Target, a 4Fe-4S binding protein from Ilumatobacter sp.: MTLRSPDRAPDRAPDRAPDRAPDRAPEQGRPTTVRIDTSCTACGNCIITCGPRALRPAPGRPAVIDDSCTVCGECIEVCPDGAITEIRLGSSQ

Starting nanobody, numbered sequentially along the chain: EVQLQASGGGFVQPGGSLRLSCAASGSLSSFYLVGWFRQAPGKEREFVSAITLRTRERSYYADSVKGRFTISRDNSKNTVYLQMNSLRAEDTATYYCAPPGGGYYYYYYAYWGQGTQVTVSS

A model of the two together, with the target as the first chain:
């Protein structure tokens, strides 16, 4: 368990900011992380299955540490609420 | 409603083995995941192991038990097992099997049933 939000000095560039912003090519892009919506009942299945420990307990529903997530999909498979989806970070909004 | 009942605890010397059973009153596929948890007196509950039941089988272990404990399932008997080998004094605890559920993570498991006591002592 190595979850910490702040100072992973992640390279924002790996997915984004870049001259790729406007040229975020027509390519849809692969997901880079997951999000958990309000259907979550906070059961904890996803935290147990998350090998990189990118999910951690938080009020309401787990918090996602985007830089740790490998988009393996195991959390989605075990979510009884269907609350977890893959998303792509990289551009604003 | 499918219920889970843990059993198989006992007294064992350090280095010994025990196999715990988690018997379901119905189909194991009623659950996405079943886990083993333990709590020693004066300590917080801690995760031990889990196995997936409705998807491709995957097993998960706490670092403190990897290589010593093995979780498995037998769908024909609707039972999940925890084989505990190379037991140590620090494994002494009440062991519970439970589906995850209810509230803020395992903190909100107000009651997991009776559990089964494992005591490792010379």
């Amino acid at each position: 368990m190595t979850l910490r939000s702040p100072d992973r000095a992640p390279d924002r560039a790996p997915d984004r900011a870049p001259d790729r912003a406007p040229d975020r090519a027509p390519e849809q892009g692969r997901p880079t992380t997951v999000r958990i919506d309000t259907s979550c009942t906070a059961c904890g299945n996803c935290i147990i299955t998350c090998g990189p420990r990118a999910l951690r307990p938080a009020p309401g529903r787990p918090a996602v540490i985007d830089d740790s997530c490998t988009v393996c999909g195991e959390c989605i498979e075990v979510c009884p609420d269907g609350a977890i989806t893959e998303i792509r970070l990289g551009s604003s909004q | 409603e499918v219920q889970l009942q843990a059993s198989g605890g006992g007294f064992v010397q350090p280095g010994g083995s025990l196999r715990l059973s988690c018997a379901a009153s119905g189909s194991l596929s009623s659950f996405y995941l079943v886990g083993w948890f333990r709590q020693a007196p004066g300590k917080e509950r801690e995760f031990v192991s889990a196995i997936t039941l409705r998807t491709r089988e995957r097993s998960y272990y706490a670092d403190s038990v990897k290589g010593r404990f093995t979780i498995s399932r037998d769908n024909s008997k609707n039972t999940v097992y925890l084989q505990m080998n190379s037991l140590r004094a620090e494994d002494t605890a009440t062991y519970y099997c439970a589906p995850p559920g209810g509230g803020y993570y395992y903190y909100y498991y107000a009651y997991w049933g009776q559990g089964t006591q494992v005591t490792v002592s010379s």

All structures and binding effects here were predicted by computation, and none was tested experimentally.

## Round 1

Following three CDR3 edits, Y to S at position 104, Y to N at 108 and A to D at 110, predicted binding was enhanced. Y104 had only grazed target A42, and none of the new residues made a steady contact. The pose shifted, and binder L33 lost its packing on target N45 and T49, as did binder Y105 on target I47. The contacts did not explain the gain. This variant became the reference, the design on which later edits were built.

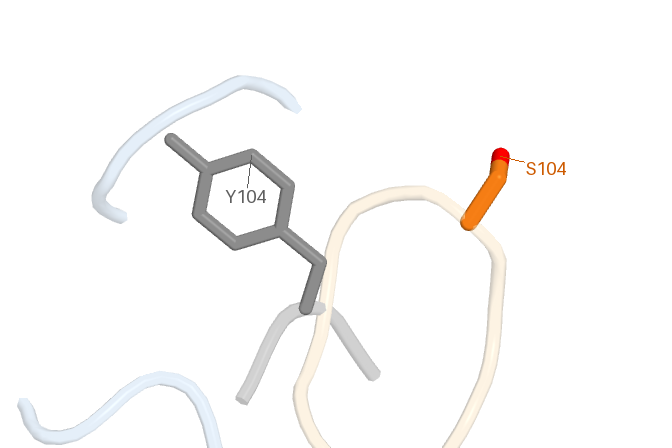
Y to S at 104, with no target residue near enough to draw; close-ups show old side chains in gray, new ones in orange and target residues in blue. These views use one predicted model apiece and draw its polar contacts as dashes; some don't hold up in repeat predictions, and the text doesn't count them.

## Round 2

Predicted binding with G to P at position 101, in CDR3, worsened. The glycine had formed a backbone hydrogen bond with target C43, which the proline barely reached in a shifted pose. Its rigid ring, directly after binder P100, may have suited this loop conformation poorly. The edit was dropped.

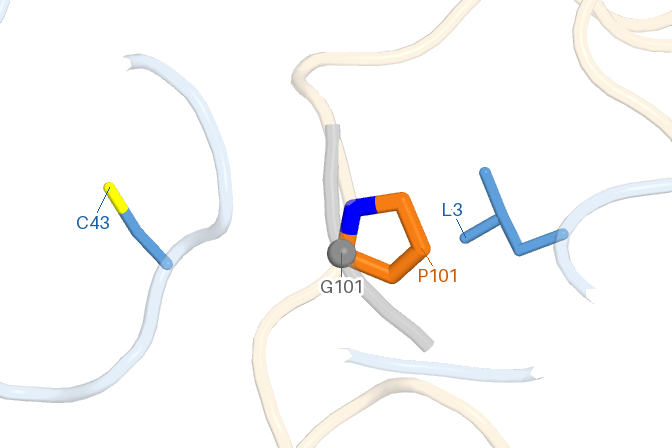
G to P at 101, with target L3 and C43.

## Round 3

Binding-wise, the variant with R to A at position 58 (CDR2) and Y to F at 109 (CDR3) was predicted to be impaired. R58 had formed salt bridges with target E74 and E77, and alanine made no steady contact. Position 109 stayed off the target, so the missing positive charge beside this acidic helix was the likelier cause. Neither edit was kept.

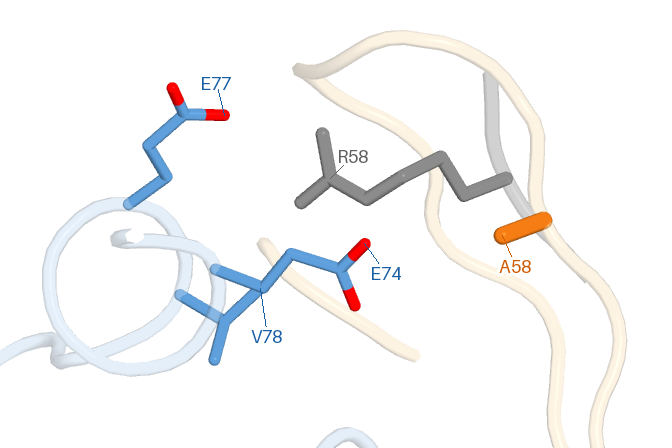
R to A at 58, with target E74, E77 and V78.

## Round 4

What Y to A at position 32 (CDR1) and R to K at 58 produced was weaker predicted binding. Y32 had covered target V78 and P80, whereas alanine reached only V78. Lysine kept the salt bridge to target E74 but not to E77, perhaps because it lacks arginine's broad guanidinium group. Either loss could have mattered, and the reference stood.

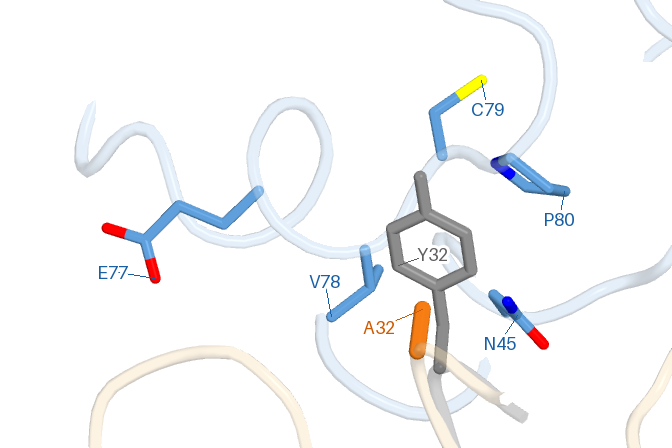
Y to A at 32, with target N45 and E77 to P80.

## Round 5

Following L to Y at position 33 (CDR1) and P to L at 100 (CDR3), predicted binding was sharply reduced. Y33 kept the leucine's packing on target I48 and added a hydrogen bond to target N45. P100 had packed on both, but L100 only brushed the target. The binder took a different pose, possibly to accommodate the added bulk, and the pair was discarded.

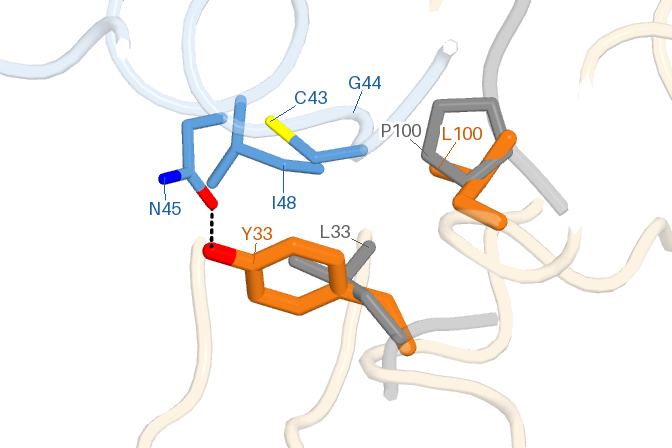
L to Y at 33 and P to L at 100, with target C43, G44, N45 and I48.

## Round 6

Predicted binding with P to V at position 100 and Y to I at 109 worsened. Valine packed on target N45 and I48 as proline had, and position 109 again made no steady contact. The contacts offered no clear reason for the decline, and neither edit was retained.

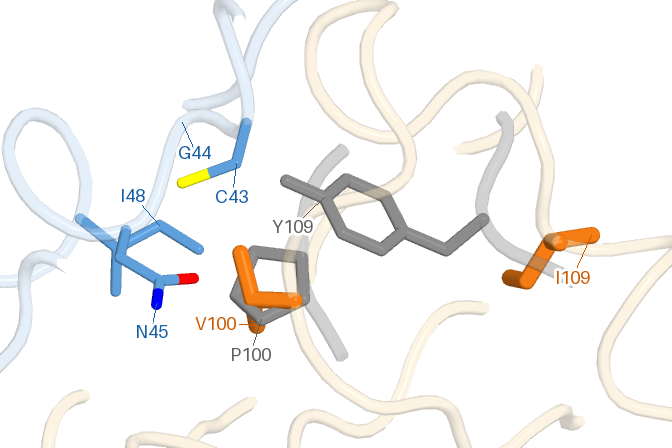
P to V at 100 and Y to I at 109, with target C43, G44, N45 and I48.

## Round 7

Binding-wise, the variant with R to S at position 58, P to I at 100 and Y to I at 105 (CDR3) was severely impaired in the prediction. It could not be placed reliably on the target and was dropped. The edits had removed the charge facing target E74 and E77, the proline against N45 and I48, and the aromatic ring lying on P57, A58 and P59. Their separate costs could not be told apart.

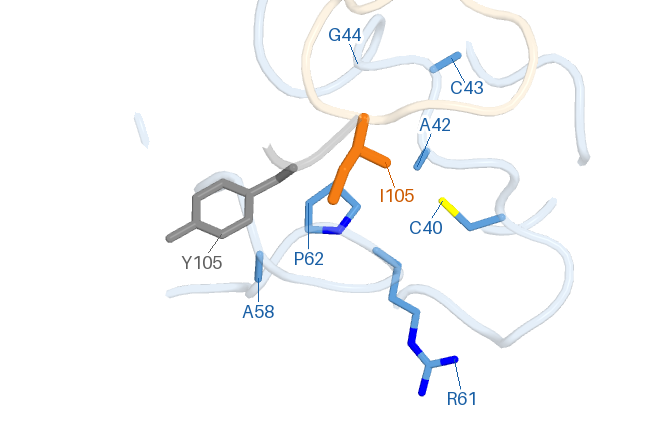
Y to I at 105, with nearby target residues including A42, A58 and P62.

## Round 8

What G to S at position 101 and Y to R at 109 produced was essentially unaltered predicted binding. Serine lost the backbone hydrogen bond to target C43, and R109 found no steady partner. In the shifted pose, binder L33 regained target N45 and T49, as it also had in round 2. The hydrogen bond therefore seemed dispensable, but the reference stayed as it was.

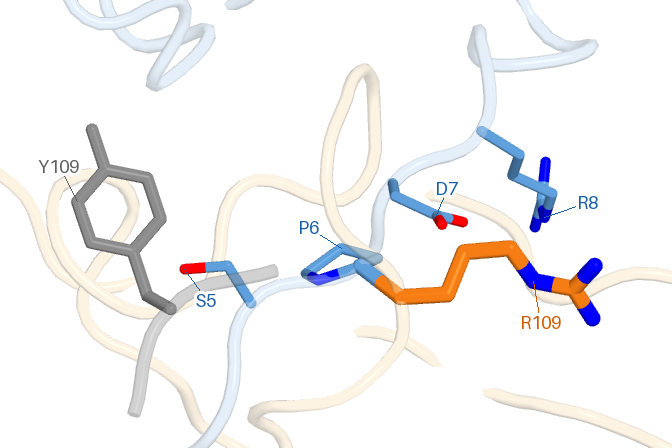
Y to R at 109, with target S5, P6, D7 and R8.

## Round 9

Following F to Y at position 31 (CDR1) and P to L at 100, predicted binding was enhanced. Position 31 made no steady contact before or after, and L100 touched target N45 and I48 more lightly than proline had. The pose shifted, binder L33 gained packing on target N45 and V78, and binder G101 lost its hydrogen bond to target C43.

The benefit may have come from this repositioning, though neither edit was isolated. Leucine at 100 was evidently tolerated here, which cast suspicion on Y33 in round 5. Both edits entered the reference.

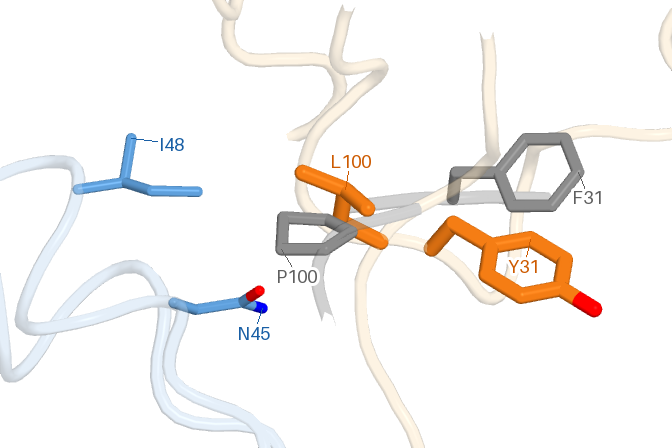
P to L at 100 and F to Y at 31, with target N45 and I48.

## Round 10

Predicted binding with L to F at position 100 and Y to F at 106 (CDR3) worsened greatly, and no dependable pose emerged. Y106 had packed on target A42, G44, I47 and P57, with hydrogen bonds to the backbone of A42 and A58. Phenylalanine lacks the hydroxyl that bonded to A58, and a ring at 100 may also have crowded target N45 and I48. Both edits were discarded.

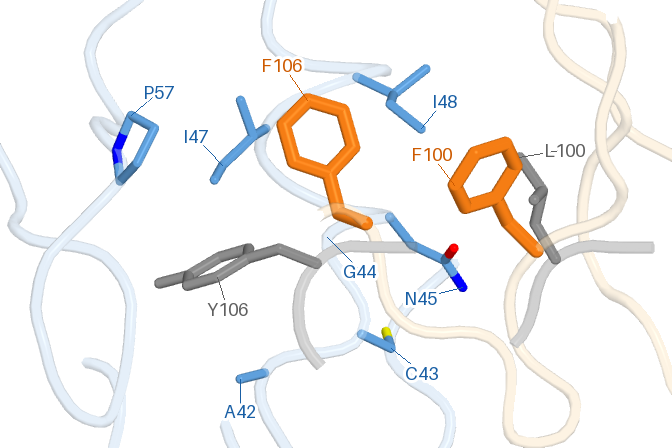
Y to F at 106 and L to F at 100, with target A42 to N45, I47, I48 and P57.

## Round 11

Binding-wise, the variant with Y to V at position 32, G to S at 102 and Y to V at 107 (the last two in CDR3) was predicted to be badly impaired. V32 still packed on target V78 and P80, and S102 gained a hydrogen bond to target D81. However, Y107 had packed on target C43, G44 and I48 and hydrogen-bonded to the backbone of G44 and N45, and valine did none of this.

The pose shifted, and binder T55 and R58 lost their contacts with target E77. Shortening residue 107 was a plausible main cause, and the reference stood.

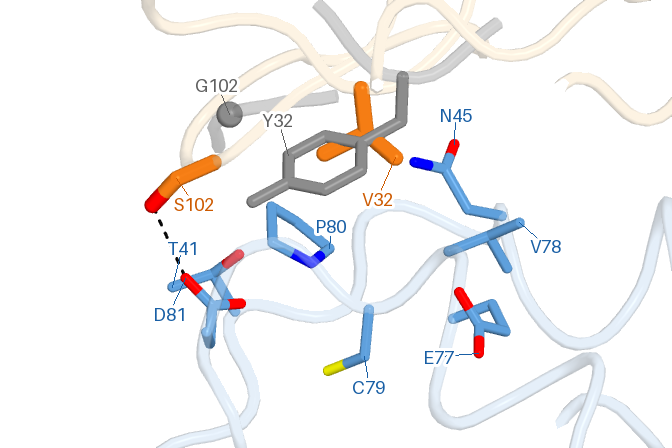
Y to V at 32 and G to S at 102, with target residues including V78, P80 and D81.

## Round 12

What R to H at position 58 and G to W at 103 (CDR3) produced was much weaker predicted binding, with no trustworthy pose. Histidine is short and mostly neutral, so it was probably a poor partner for target E74 and E77. Tryptophan may not have fitted where glycine had skimmed target T41 and C43. Neither was kept.

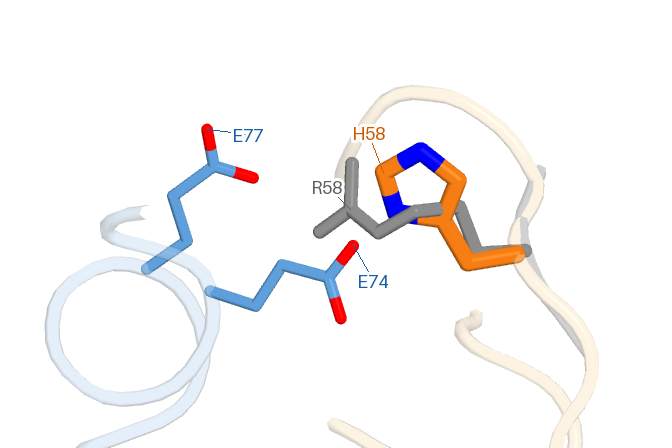
R to H at 58, with target E74 and E77.

## Round 13

Following R to Y at position 58, Y to F at 105 and Y to M at 106, predicted binding was greatly reduced. No reliable pose was found, and the variant was dropped. Y105, which by then packed on target A42, lost only a hydroxyl. Removing the charge at 58 and the well-connected ring at 106 seemed more likely to have been costly.

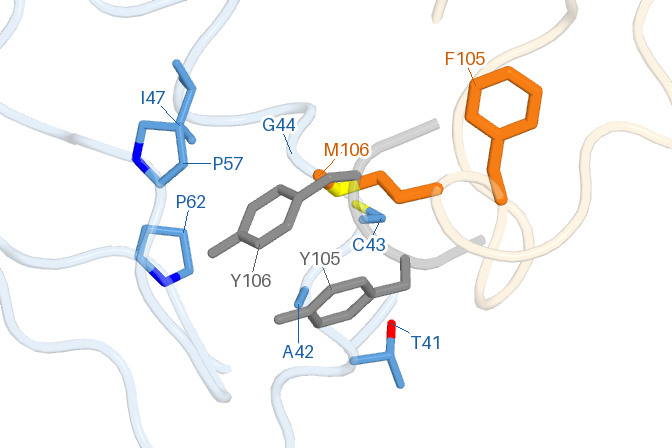
Y to M at 106 and Y to F at 105, with target residues including A42, I47 and P57.

## Round 14

Predicted binding with L to V at position 33, G to K at 103 and Y to R at 107 worsened drastically, leaving the pose unresolved. The edits shortened the side chain against target N45 and V78 and put two long, positive side chains near target C43. That largely uncharged patch probably suited glycine and tyrosine better. None was carried forward.

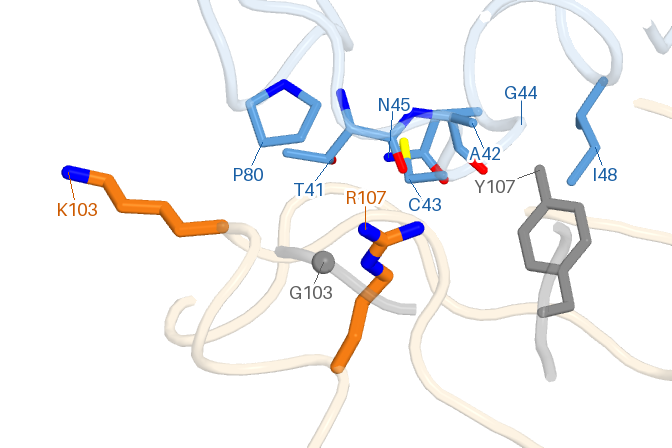
Y to R at 107 and G to K at 103, with target T41 to N45, I48 and P80.

## Round 15

Binding-wise, the variant with L to M at position 33 was predicted to be heavily impaired. Leucine had packed on target N45 and V78. In a shifted pose, methionine kept N45 but traded V78 for I48 and T49. Since this edit came alone, it suggested that leucine's branched shape and reach mattered beyond simple hydrophobicity. Leucine stayed.

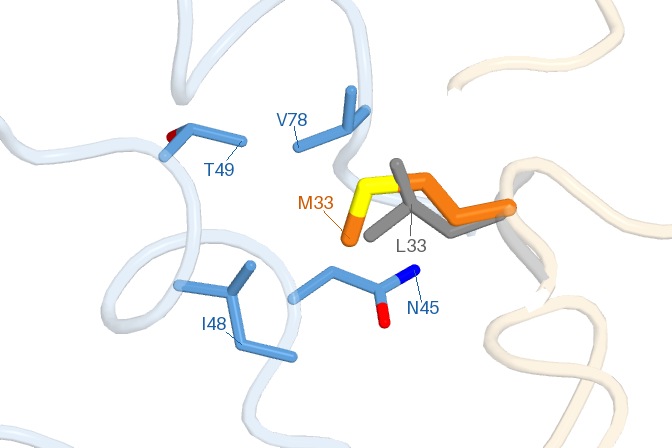
L to M at 33, with target N45, I48, T49 and V78.

## Round 16

What T to H at position 55 (CDR2), L to T at 100 and S to I at 104 produced was weaker predicted binding. H55 packed on target E77 as threonine had, and T100 made only glancing contacts. The pose shifted, with I104 packing on target P57 and binder G101 gaining a hydrogen bond to target N45. These contacts did not account for the loss, and the reference stood.

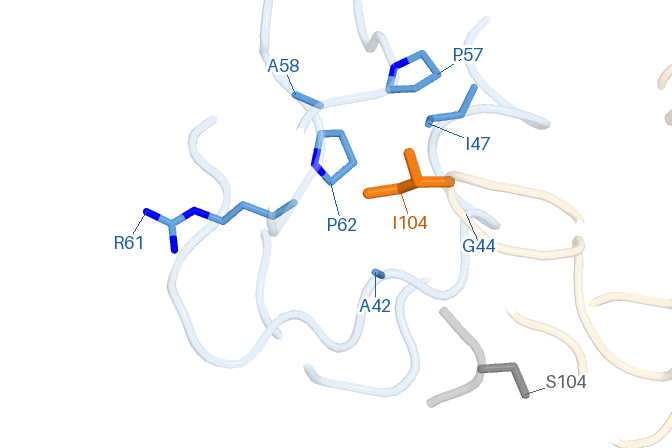
S to I at 104, with target residues including A42, I47 and P57.

## Round 17

Following Y to M at position 32 and Y to F at 106, predicted binding was sharply reduced. Methionine held target V78 but lost P80. F106 packed only on target G44 and I48, without the tyrosine's hydrogen bonds to A42 and A58, and the pose shifted. Together with round 10, this suggested that the hydroxyl helped seat the ring, though it was never tested alone. Both edits were dropped.

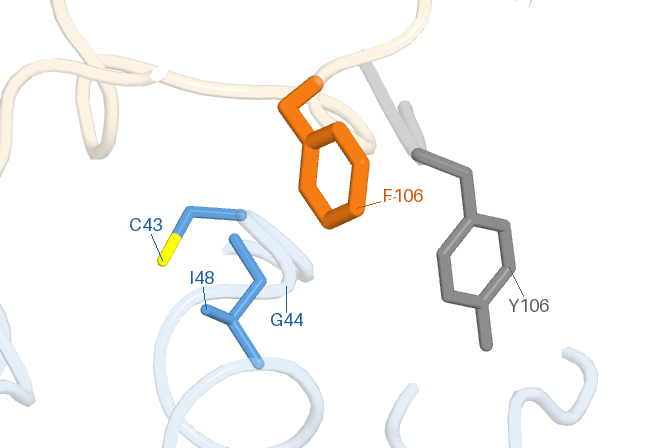
Y to F at 106, with target C43, G44 and I48.

## Round 18

Predicted binding with G to P at position 101 improved. The glycine had only brushed target N45 and P80, whereas proline packed on C43 and P80, and binder Y107 gained a hydrogen bond to target N45. The same edit had been unfavorable in round 2, but residue 100 was now leucine and the pose had moved. The ring could apparently now fill a space without displacing the binder, and it was kept.

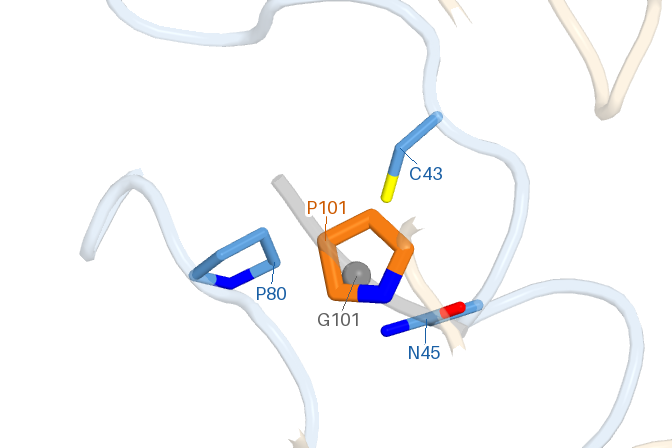
G to P at 101, with target C43, N45 and P80.

## Final design and target preferences

The round 18 variant was the best overall, with far better predicted binding than the start and a confidently modelled interface. It carried Y31, L100, P101, S104, N108 and D110.

Final sequence: EVQLQASGGGFVQPGGSLRLSCAASGSLSSYYLVGWFRQAPGKEREFVSAITLRTRERSYYADSVKGRFTISRDNSKNTVYLQMNSLRAEDTATYYCAPLPGGSYYYNYDYWGQGTQVTVSS

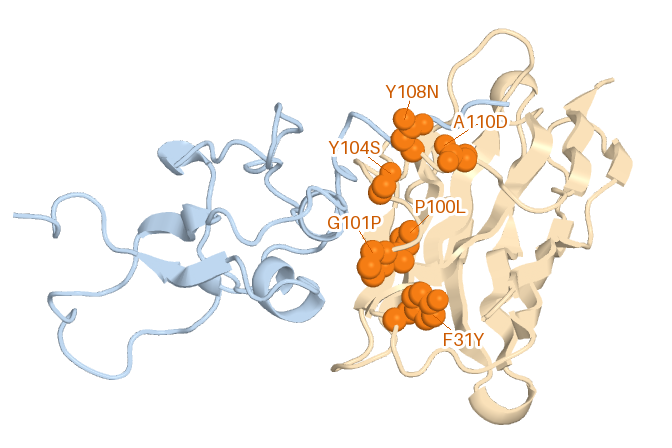
The final complex, with the target in pale blue, the binder in pale orange and the side chains that differ from the start as orange spheres.

The predictions favored tyrosines at binder positions 106 and 107, combining ring packing with hydrogen bonds to the target backbone around A42 to N45 and A58. They also favored arginine at 58 to bridge target E74 and E77, leucine at 33 against target N45 and V78, and tyrosine at 32 across target V78 to P80. Proline at 101 helped once the round 9 edits were in place. Binder F47, Y60 and D63 contacted target I48, E74 and R53 respectively, but were never varied.

The predictions disfavored variants that replaced R58, L33 or the tyrosines at 32, 106 and 107, or put a large side chain at 103. Of these changes, only methionine at 33 was tested alone. New hydrogen bonds gave no assurance of a predicted gain when established contacts were lost.